Scientist: The surface our nanobody covers on this antibiotic biosynthesis monooxygenase from Epibacterium ulvae combines helical, strand and loop residues. Both chains are numbered sequentially, without antibody numbering.

The target is: MTSAPDIRIFLTGYIDIPETLYATVMAALPTHVALTRAERGCLTFEVSEDNAVSGRLRVFEIFKDQTAFDAHQLRTQQSQWYQITREIPRHFQTAVGHPPETR

The starting nanobody is: QVQLVESGGGLVQVGGSLRLSCVVSGSDFSLFDMGWYRQAPGKRREMVADILATGTANYAGSVKGRFTISRDNAKKTSYLQMNNVKPEDTGVYYCRLGFYNRYWGQGTQVTVSS

Computed backbone of the complex, before any changes:
């Protein structure tokens, strides 16, 4: 009668890197991407520079479930990536089972 | 599932004090950084203060010296002590668990009157 609900956590959004941090953030990015993609519950982790807005990194992330998402967030909190980027506002949205609505 | 409930908002006179609380359930509260944000009518939600899991606190320039953020891991609660409030402190105050904008409370209204 019923199928299991889709419990994946989707995250989309962007950050705008200040000019003064650009080189430092971009130097740290490959390690952050590699470590995130190595997490057991990470299904998708994509980061790219925005074609239209200078200094903007766009992100698209999918995690197996809330446990995997929380583990990713906690590992990130302990990382040099977080220390470098923590004051950069995150324009992120999340949803369960589907990508967030863009508006 | 993670839930955050803010309380302690209300009407306060200019120069007065108010203490907001954010009770968190469904998480390993002590492991997460926390933040307090506010949104005035017609404006974007802005950071007020955050407190790292290690206890280090950071403040927006507009509230530094007047507001104090703290946490009590045993009670899974963050507090925002608001002293010497100004009319520009009026808004809906939200707490956030973590930094990915996933876990927010419903907000509590603070209204500063003369």
């Amino acid at each position: 009668m019923t199928s299991a609900p889709d419990i994946r956590i989707f995250l989309t959004g962007y950050i705008d890197i200040p000019e003064t941090l650009y080189a430092t953030v971009m130097a740290a990015l490959p390690t952050h991407v590699a470590l995130t993609r190595a997490e057991r519950g990470c299904l998708t982790f994509e980061v790219s520079e925005d074609n239209a807005v200078s200094g903007r990194l766009r992100v698209f992330e999918i995690f197996k479930d809330q446990t995997a998402f929380d583990a990713h967030q906690l590992r990130t909190q302990q990382s040099q990536w977080y220390q470098i980027t923590r004051e950069i506002p995150r324009h992120f949205q999340t949803a369960v089972g589907h990508p967030p609505e863009t508006r | 599932q993670v839930q955050l409930v803010e309380s302690g908002g209300g009407l306060v006179q200019v120069g007065g004090s108010l203490r907001l609380s954010c009770v968190v359930s469904g998480s390993d509260f002590s492991l997460f950084d926390m933040g307090w944000y506010r949104q005035a009518p017609g404006k974007r939600r802005e950071m007020v203060a955050d407190i790292l899991a290690t206890g280090t606190a950071n403040y927006a320039g507009s509230v530094k010296g007047r507001f104090t953020i703290s946490r009590d891991n045993a009670k899974k609660t963050s507090y925002l002590q608001m002293n010497n409030v100004k009319p520009e402190d009026t808004g809906v105050y939200y707490c956030r668990l973590g930094f990915y904008n996933r876990y927010w409370g419903q907000g509590t209204q603070v209204t500063v009157s003369s």

Colleague: Every structure, gain, loss or tie here is computed rather than measured. Initially, the binder's CDR1 lies against target D70, Q73, L74, Q77 and Y82, while CDR3 reaches toward L11, F69, F92 and T94.

Scientist: Before I order L52G+N101D+Y103W, does it hurt binding?

Colleague: Yes, predicted binding suffers badly, with no reliable pose. Binder L52 only grazes the target, but N101 hydrogen-bonds to target R90's backbone and Y103 to D70. Tryptophan lacks tyrosine's hydroxyl, though any of these replacements could be responsible.

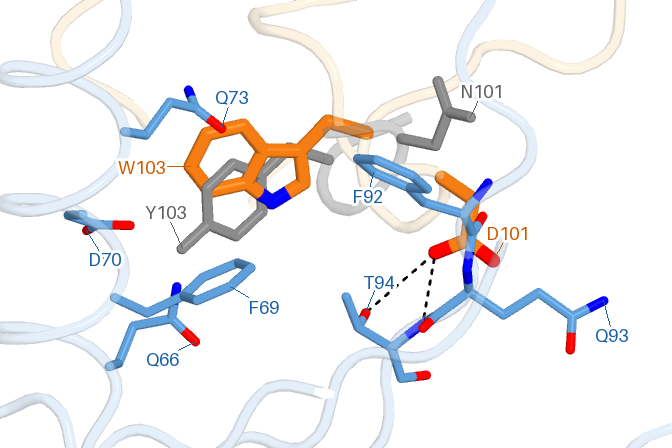
N101D and Y103W near target F69, D70 and F92, with old side chains gray, new ones orange and target residues blue. Only one of the repeated predictions is pictured each time, with dashes for its possible hydrogen bonds; only those that persist from model to model count as bonds in the text.

Scientist: Is L97N+G98S+Y100S an improvement or a regression from the starting design?

Colleague: A large predicted regression, without a convincing pose. Binder L97 and G98 hardly reach target Q73, whereas Y100 nestles among L11, F69, H72, Q73 and F92. Serine may leave that space underfilled, but its effect isn't isolated.

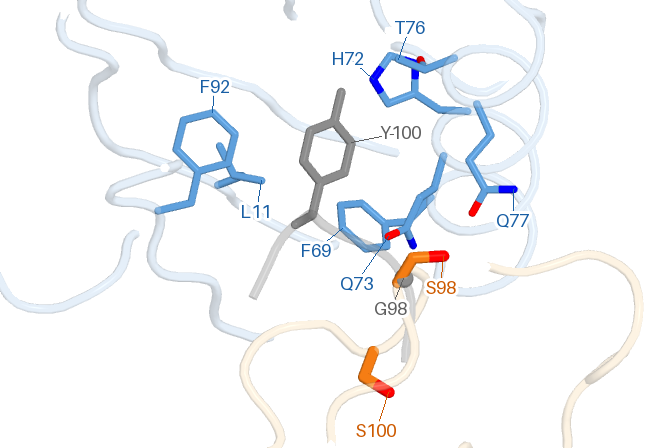
Y100S and G98S overlaid on the earlier pose, near target F69, H72 and Q73.

Scientist: Give me a word for D33P+F99W+R102N.

Colleague: Decline, predicted to be steep, with placement uncertain. Binder D33 hydrogen-bonds to target Q77 and Y82, F99 rests against both, and R102 bonds to T94. The mutant removes polar groups and adds bulk together, so the cause is unclear.

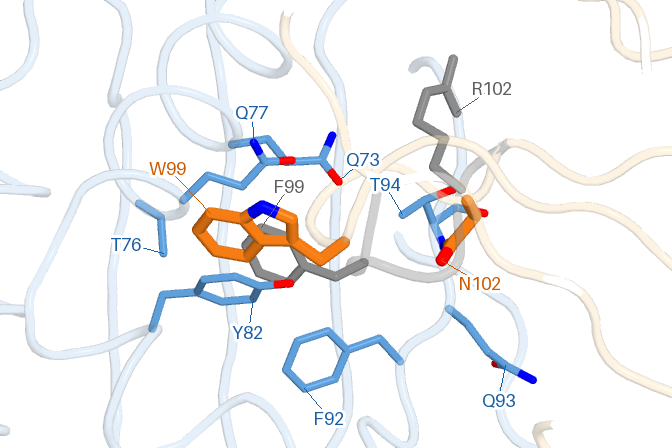
F99W and R102N overlaid on the earlier pose, near target Q77, Y82 and T94.

Scientist: Would Y100M alone hurt binding?

Colleague: Yes, severely in the prediction, and no dependable pose remains. Methionine is hydrophobic but lacks the flat ring and can't reproduce tyrosine's hydrogen bond to target H72. This arrangement apparently needs more than a greasy side chain there.

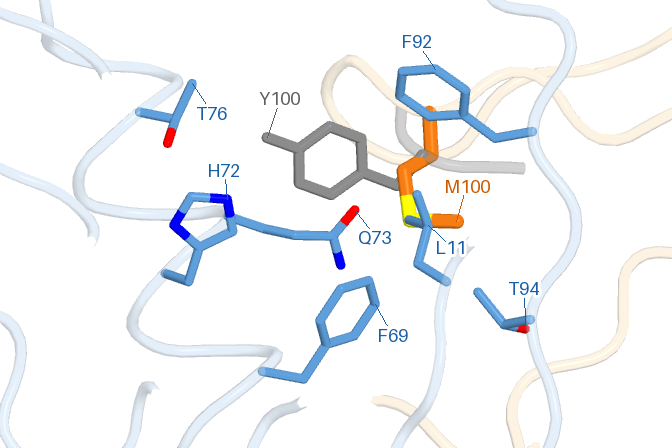
Y100M near target L11, F69, H72 and F92.

Scientist: Is F32S+D50Q+R102Q a step forward or back?

Colleague: Far back, as modelled, with no trustworthy pose. Binder F32 leans on target D70, Q73 and L74, D50 forms a salt bridge with R86, and R102 touches I9, F69 and T94. Removing a ring and both charges confounds the explanation.

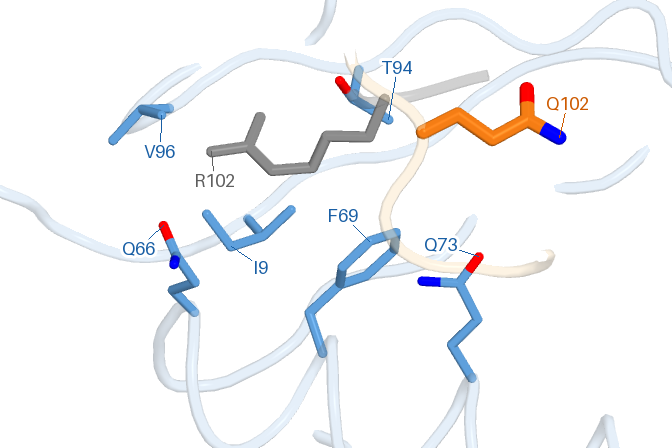
R102Q overlaid on the earlier pose, near target I9, F69 and T94.

Scientist: And a word for D50Q by itself?

Colleague: Decline, a large predicted one, leaving the pose unresolved. Glutamine can hydrogen-bond but has no negative charge for target R86, so this design probably depends on that salt bridge. The starting design remains the current lead.

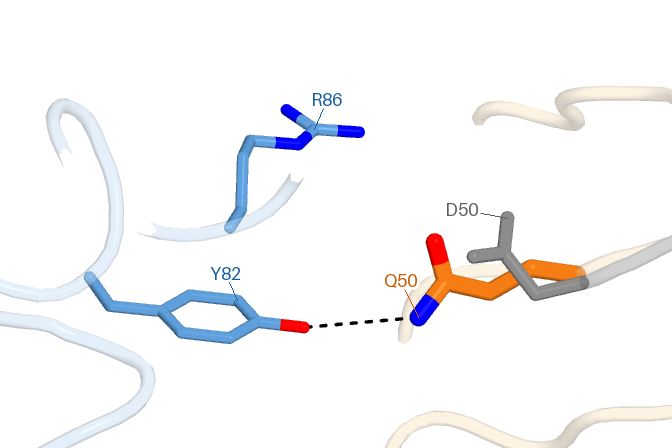
D50Q near target Y82 and R86.

Scientist: Before D33P+G98D+R102Q goes on the order sheet, does it hurt binding?

Colleague: No, it's predicted to help greatly, and it becomes the current lead. The binder shifts. Its P33 gives up aspartate's hydrogen bonds but stays against target Q77 and Y82, while D98 now hydrogen-bonds to Y82. Q102 leaves the T94 area and bonds to the backbone of target R86, I88 and R90, which suits an amide able to donate and accept hydrogen bonds.

Binder Y37 also gains a hydrogen bond to target E87, and R96 gains a salt bridge to E87 and a bond to R86's backbone. Meanwhile, binder F32 loses target D70, and F99 loses T76 and Q77. The new polar network plausibly outweighs those losses, though no single replacement can take credit.

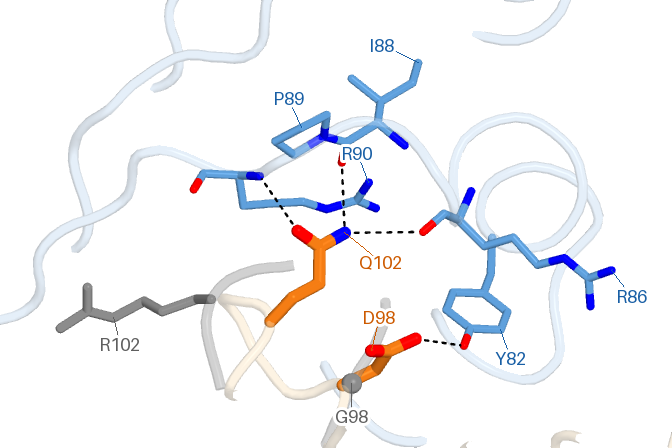
R102Q and G98D near target Y82, R86, I88 and R90, with the old binder overlaid on the new pose.

Scientist: Is F32L an improvement or a regression from the current lead?

Colleague: A major predicted regression, with no credible pose. Binder F32 now rests only against target Q73. Leucine keeps the hydrophobic character, so the ring's size or shape may matter, perhaps also in supporting CDR1.

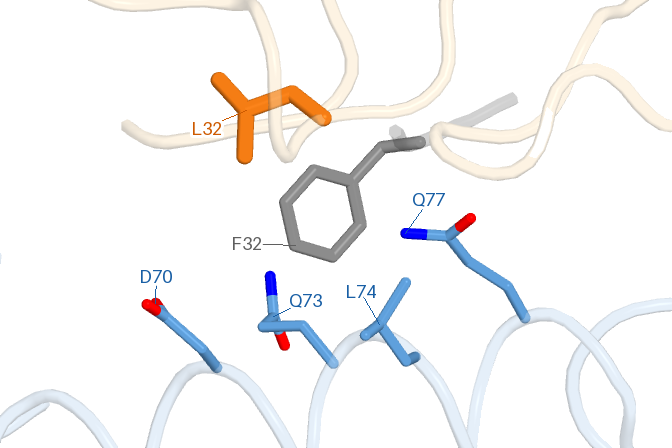
F32L near target Q73, L74 and Q77.

Scientist: How would you sum up L31W+L52T+N101M?

Colleague: Decline, computed to be severe, without a settled pose. Binder L31 brushes target L74 and Q77, L52 touches Y82, and N101 lies against R90 and F92, bonding to F92's backbone. Losing that amide or crowding CDR1 could each contribute.

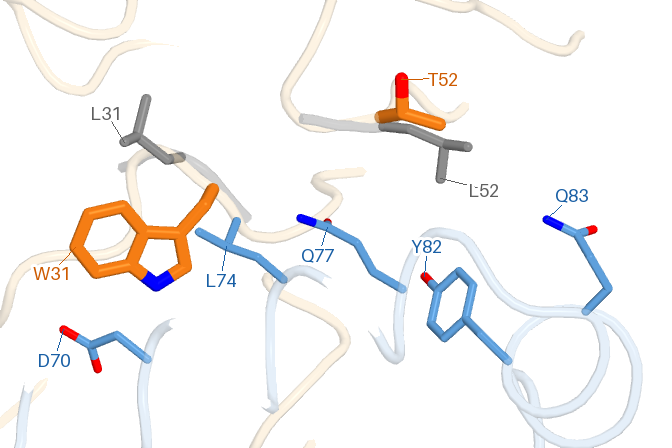
L31W and L52T overlaid on the earlier pose, near target L74, Q77 and Y82.

Scientist: Would ordering L31F+L52F+Y100D cost us binding?

Colleague: Yes, heavily by prediction, and the pose is uncertain. Binder Y100 now sits against target L11, F69, F92 and T94, a largely nonpolar patch where burying aspartate should be costly. The added rings near L74 and Y82 might also crowd the interface.

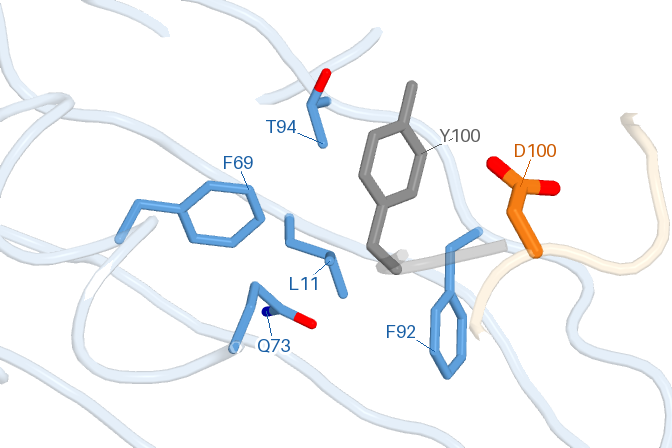
Y100D overlaid on the earlier pose, near target L11, F69 and F92.

Scientist: Does T54Y+D98N+F99W advance or regress?

Colleague: It regresses sharply in the model, with no reliable placement. Binder T54 meets target Q78 and F99 meets F69 and Q73, and both grow larger. Neutralizing D98 could also weaken its hydrogen bond to Y82. These effects can't be separated.

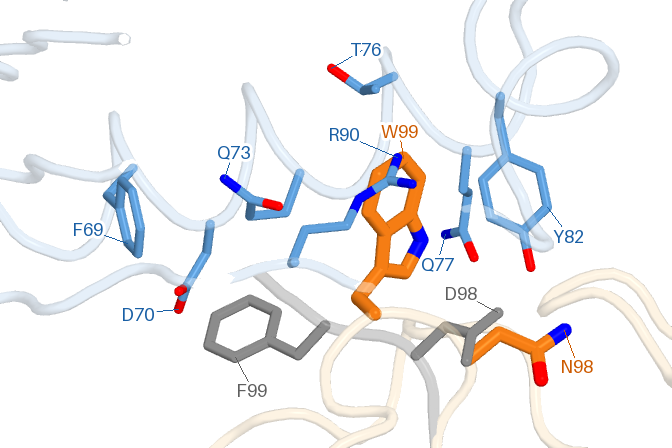
F99W and D98N overlaid on the earlier pose, near target F69, Q73 and Y82.

Scientist: What's the word for D50Q on the current lead?

Colleague: Decline, a large predicted one. The binder shifts, and its Q50 has no lasting target contact in place of the salt bridge to R86. That charge pair seems to help anchor this design too.

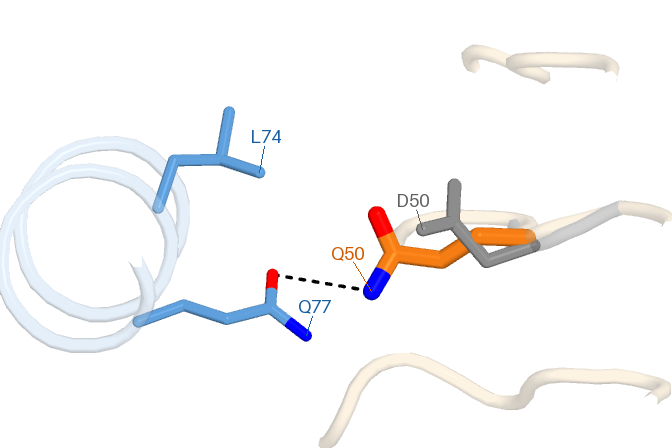
D50Q with target L74 and Q77, the old binder overlaid on the new pose.

Scientist: Before I order L52I+R96M+Y100E, does it harm binding?

Colleague: Yes, the predicted harm is large, and no clear pose emerges. Methionine can't keep binder R96's salt bridge to target E87, glutamate brings charge toward L11 and F92, and isoleucine reshapes the contact with Y82. Any could contribute.

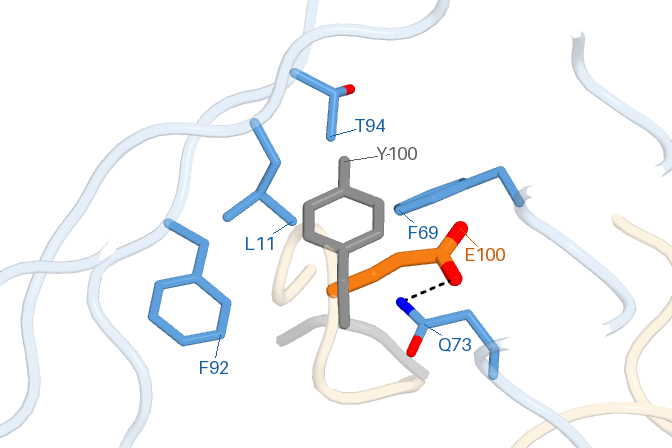
Y100E near target L11, F69 and F92.

Scientist: Is L52R+D98E+F99Y better or worse than the current lead?

Colleague: Much worse, as predicted, with the pose in doubt. Binder L52 and D98 both touch target Y82, so longer, charged side chains might crowd it. F99 also gains a hydroxyl where it meets F69 and Q73.

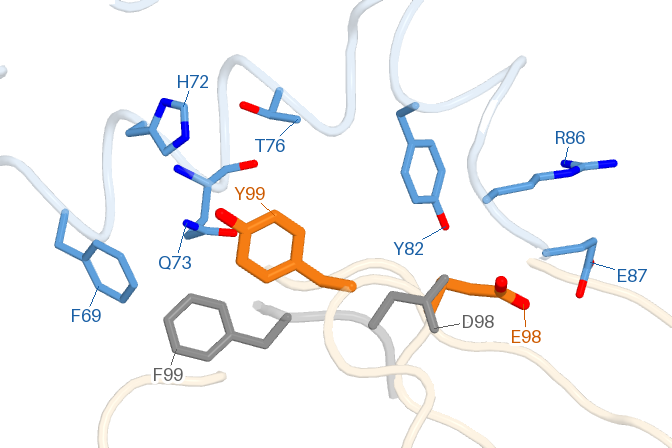
F99Y and D98E overlaid on the earlier pose, near target F69, Q73 and Y82.

Scientist: A verdict on D28S+P33D+Y100F?

Colleague: Decline, modelled as steep, without a dependable pose. Binder D28 has no regular target contact, and F100 keeps the ring. Restoring aspartate at 33 removes proline's rigidity beside target Q77 and Y82, which might matter, but it isn't tested alone.

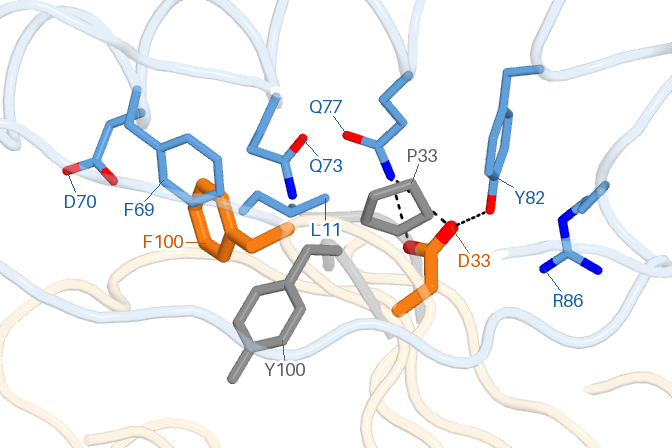
Y100F and P33D near target F69, Q77 and Y82.

Scientist: If I order F32Y+A53L+R96G, does binding suffer?

Colleague: Yes, greatly in the prediction, with no convincing placement. Glycine removes the side chain through which binder R96 holds target R86 and E87. The mutant also adds a hydroxyl near Q73 and bulk where A53 skims L74 and Q77, so blame stays uncertain.

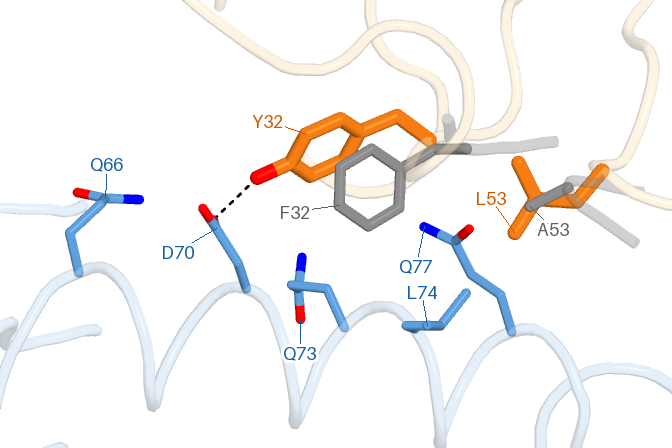
F32Y and A53L near target Q73, L74 and Q77.

Scientist: Is D28N+M34I+D50Q an improvement or a regression?

Colleague: A predicted improvement, and it becomes the current lead. Binder Q50 trades the salt bridge for a hydrogen bond to target Y82 and close contact with Y82 and R86, while Q102 loses its bond to R90's backbone. Since D50Q alone fares badly on the same background, one or both companions apparently make the difference. Neither position steadily touches the target before or after, so contacts don't explain how.

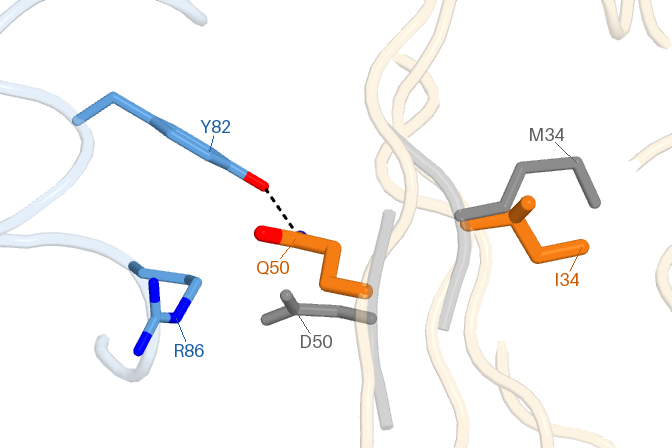
D50Q and M34I near target Y82 and R86.

Scientist: Describe the consequence of Y100P.

Colleague: Improvement, as predicted, so it joins the current lead. Binder Y100 rests against target F69, Q73 and T94, whereas proline only skims those and L11, R90 and F92. However, binder D98 gains packing against Y82, and F99 against Q73 and T76. Proline restricts the backbone and may shape CDR3 to seat those neighbors better. Methionine's loss comes in the original pose, so the position's needs may depend on context.

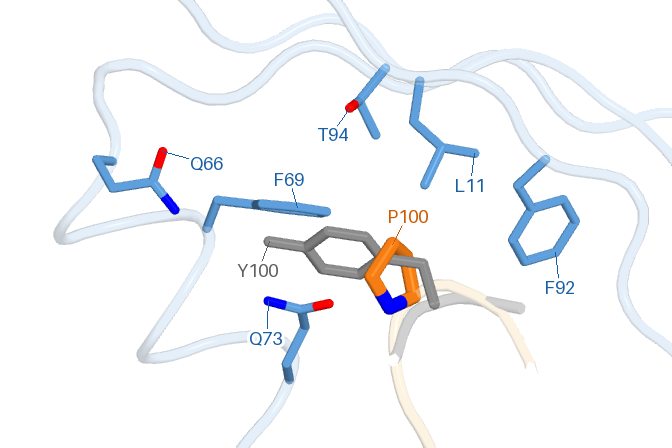
Y100P near target L11, F69, Q73 and F92.

Scientist: Before I put T54P+D98E+F99L on the order sheet, does it hurt binding?

Colleague: Yes, predicted binding suffers greatly. Binder E98 still hydrogen-bonds to target Y82, but L99 keeps only Y82, losing phenylalanine's contacts with Q73, T76 and Q77. P54 touches L74 instead of Q78. Binder Y37 loses packing against E87, and N101 and Q102 lose contacts with R90. The smaller side chain at 99 is a plausible but unproven cause.

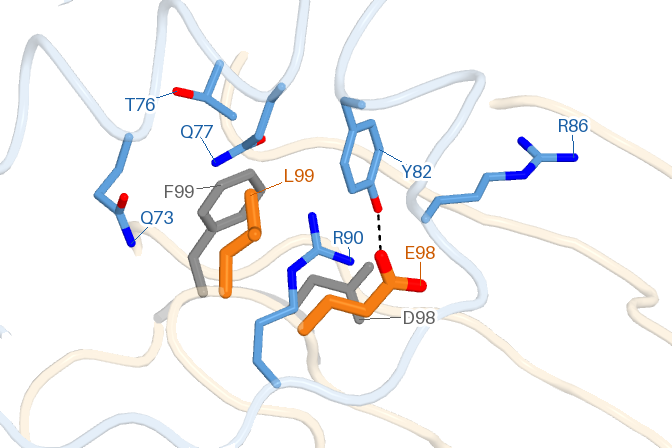
F99L and D98E near target Q73, T76, Q77 and Y82.

Scientist: Which design comes out best overall?

Colleague: The one carrying D28N+D33P+M34I+D50Q+G98D+Y100P+R102Q. Its predicted binding is far better than the start's, with a confidently modelled interface.

Its sequence is: QVQLVESGGGLVQVGGSLRLSCVVSGSNFSLFPIGWYRQAPGKRREMVAQILATGTANYAGSVKGRFTISRDNAKKTSYLQMNNVKPEDTGVYYCRLDFPNQYWGQGTQVTVSS

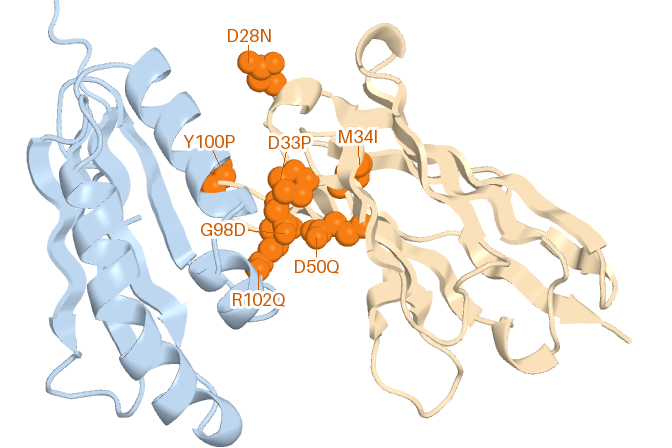
The final complex, with the target pale blue, the binder pale orange and side chains differing from the start as orange spheres.

Scientist: So what does this target want from a binder?

Colleague: The predictions favor surrounding target Y82 with both packing, from binder P33 and F99, and hydrogen bonds, from Q50 and D98. Along the neighboring helical surface, they favor binder L31 against target L74 and phenylalanines at 32 and 99 against Q73.

The target's loop from R86 to R90 suits polar partners: binder R96 and Y37 for E87, and Q102 for the exposed backbone. Binder N101 adds a bond to F92's backbone. In this final arrangement, proline is favored over tyrosine at binder position 100.

They argue against leucine at binder 32, and against removing D50's charge without the accompanying D28N+M34I. More tentatively, since these replacements only appear in combinations, avoid losing R96, replacing F99 or putting an acidic side chain at 100 beside the target's hydrophobic patch.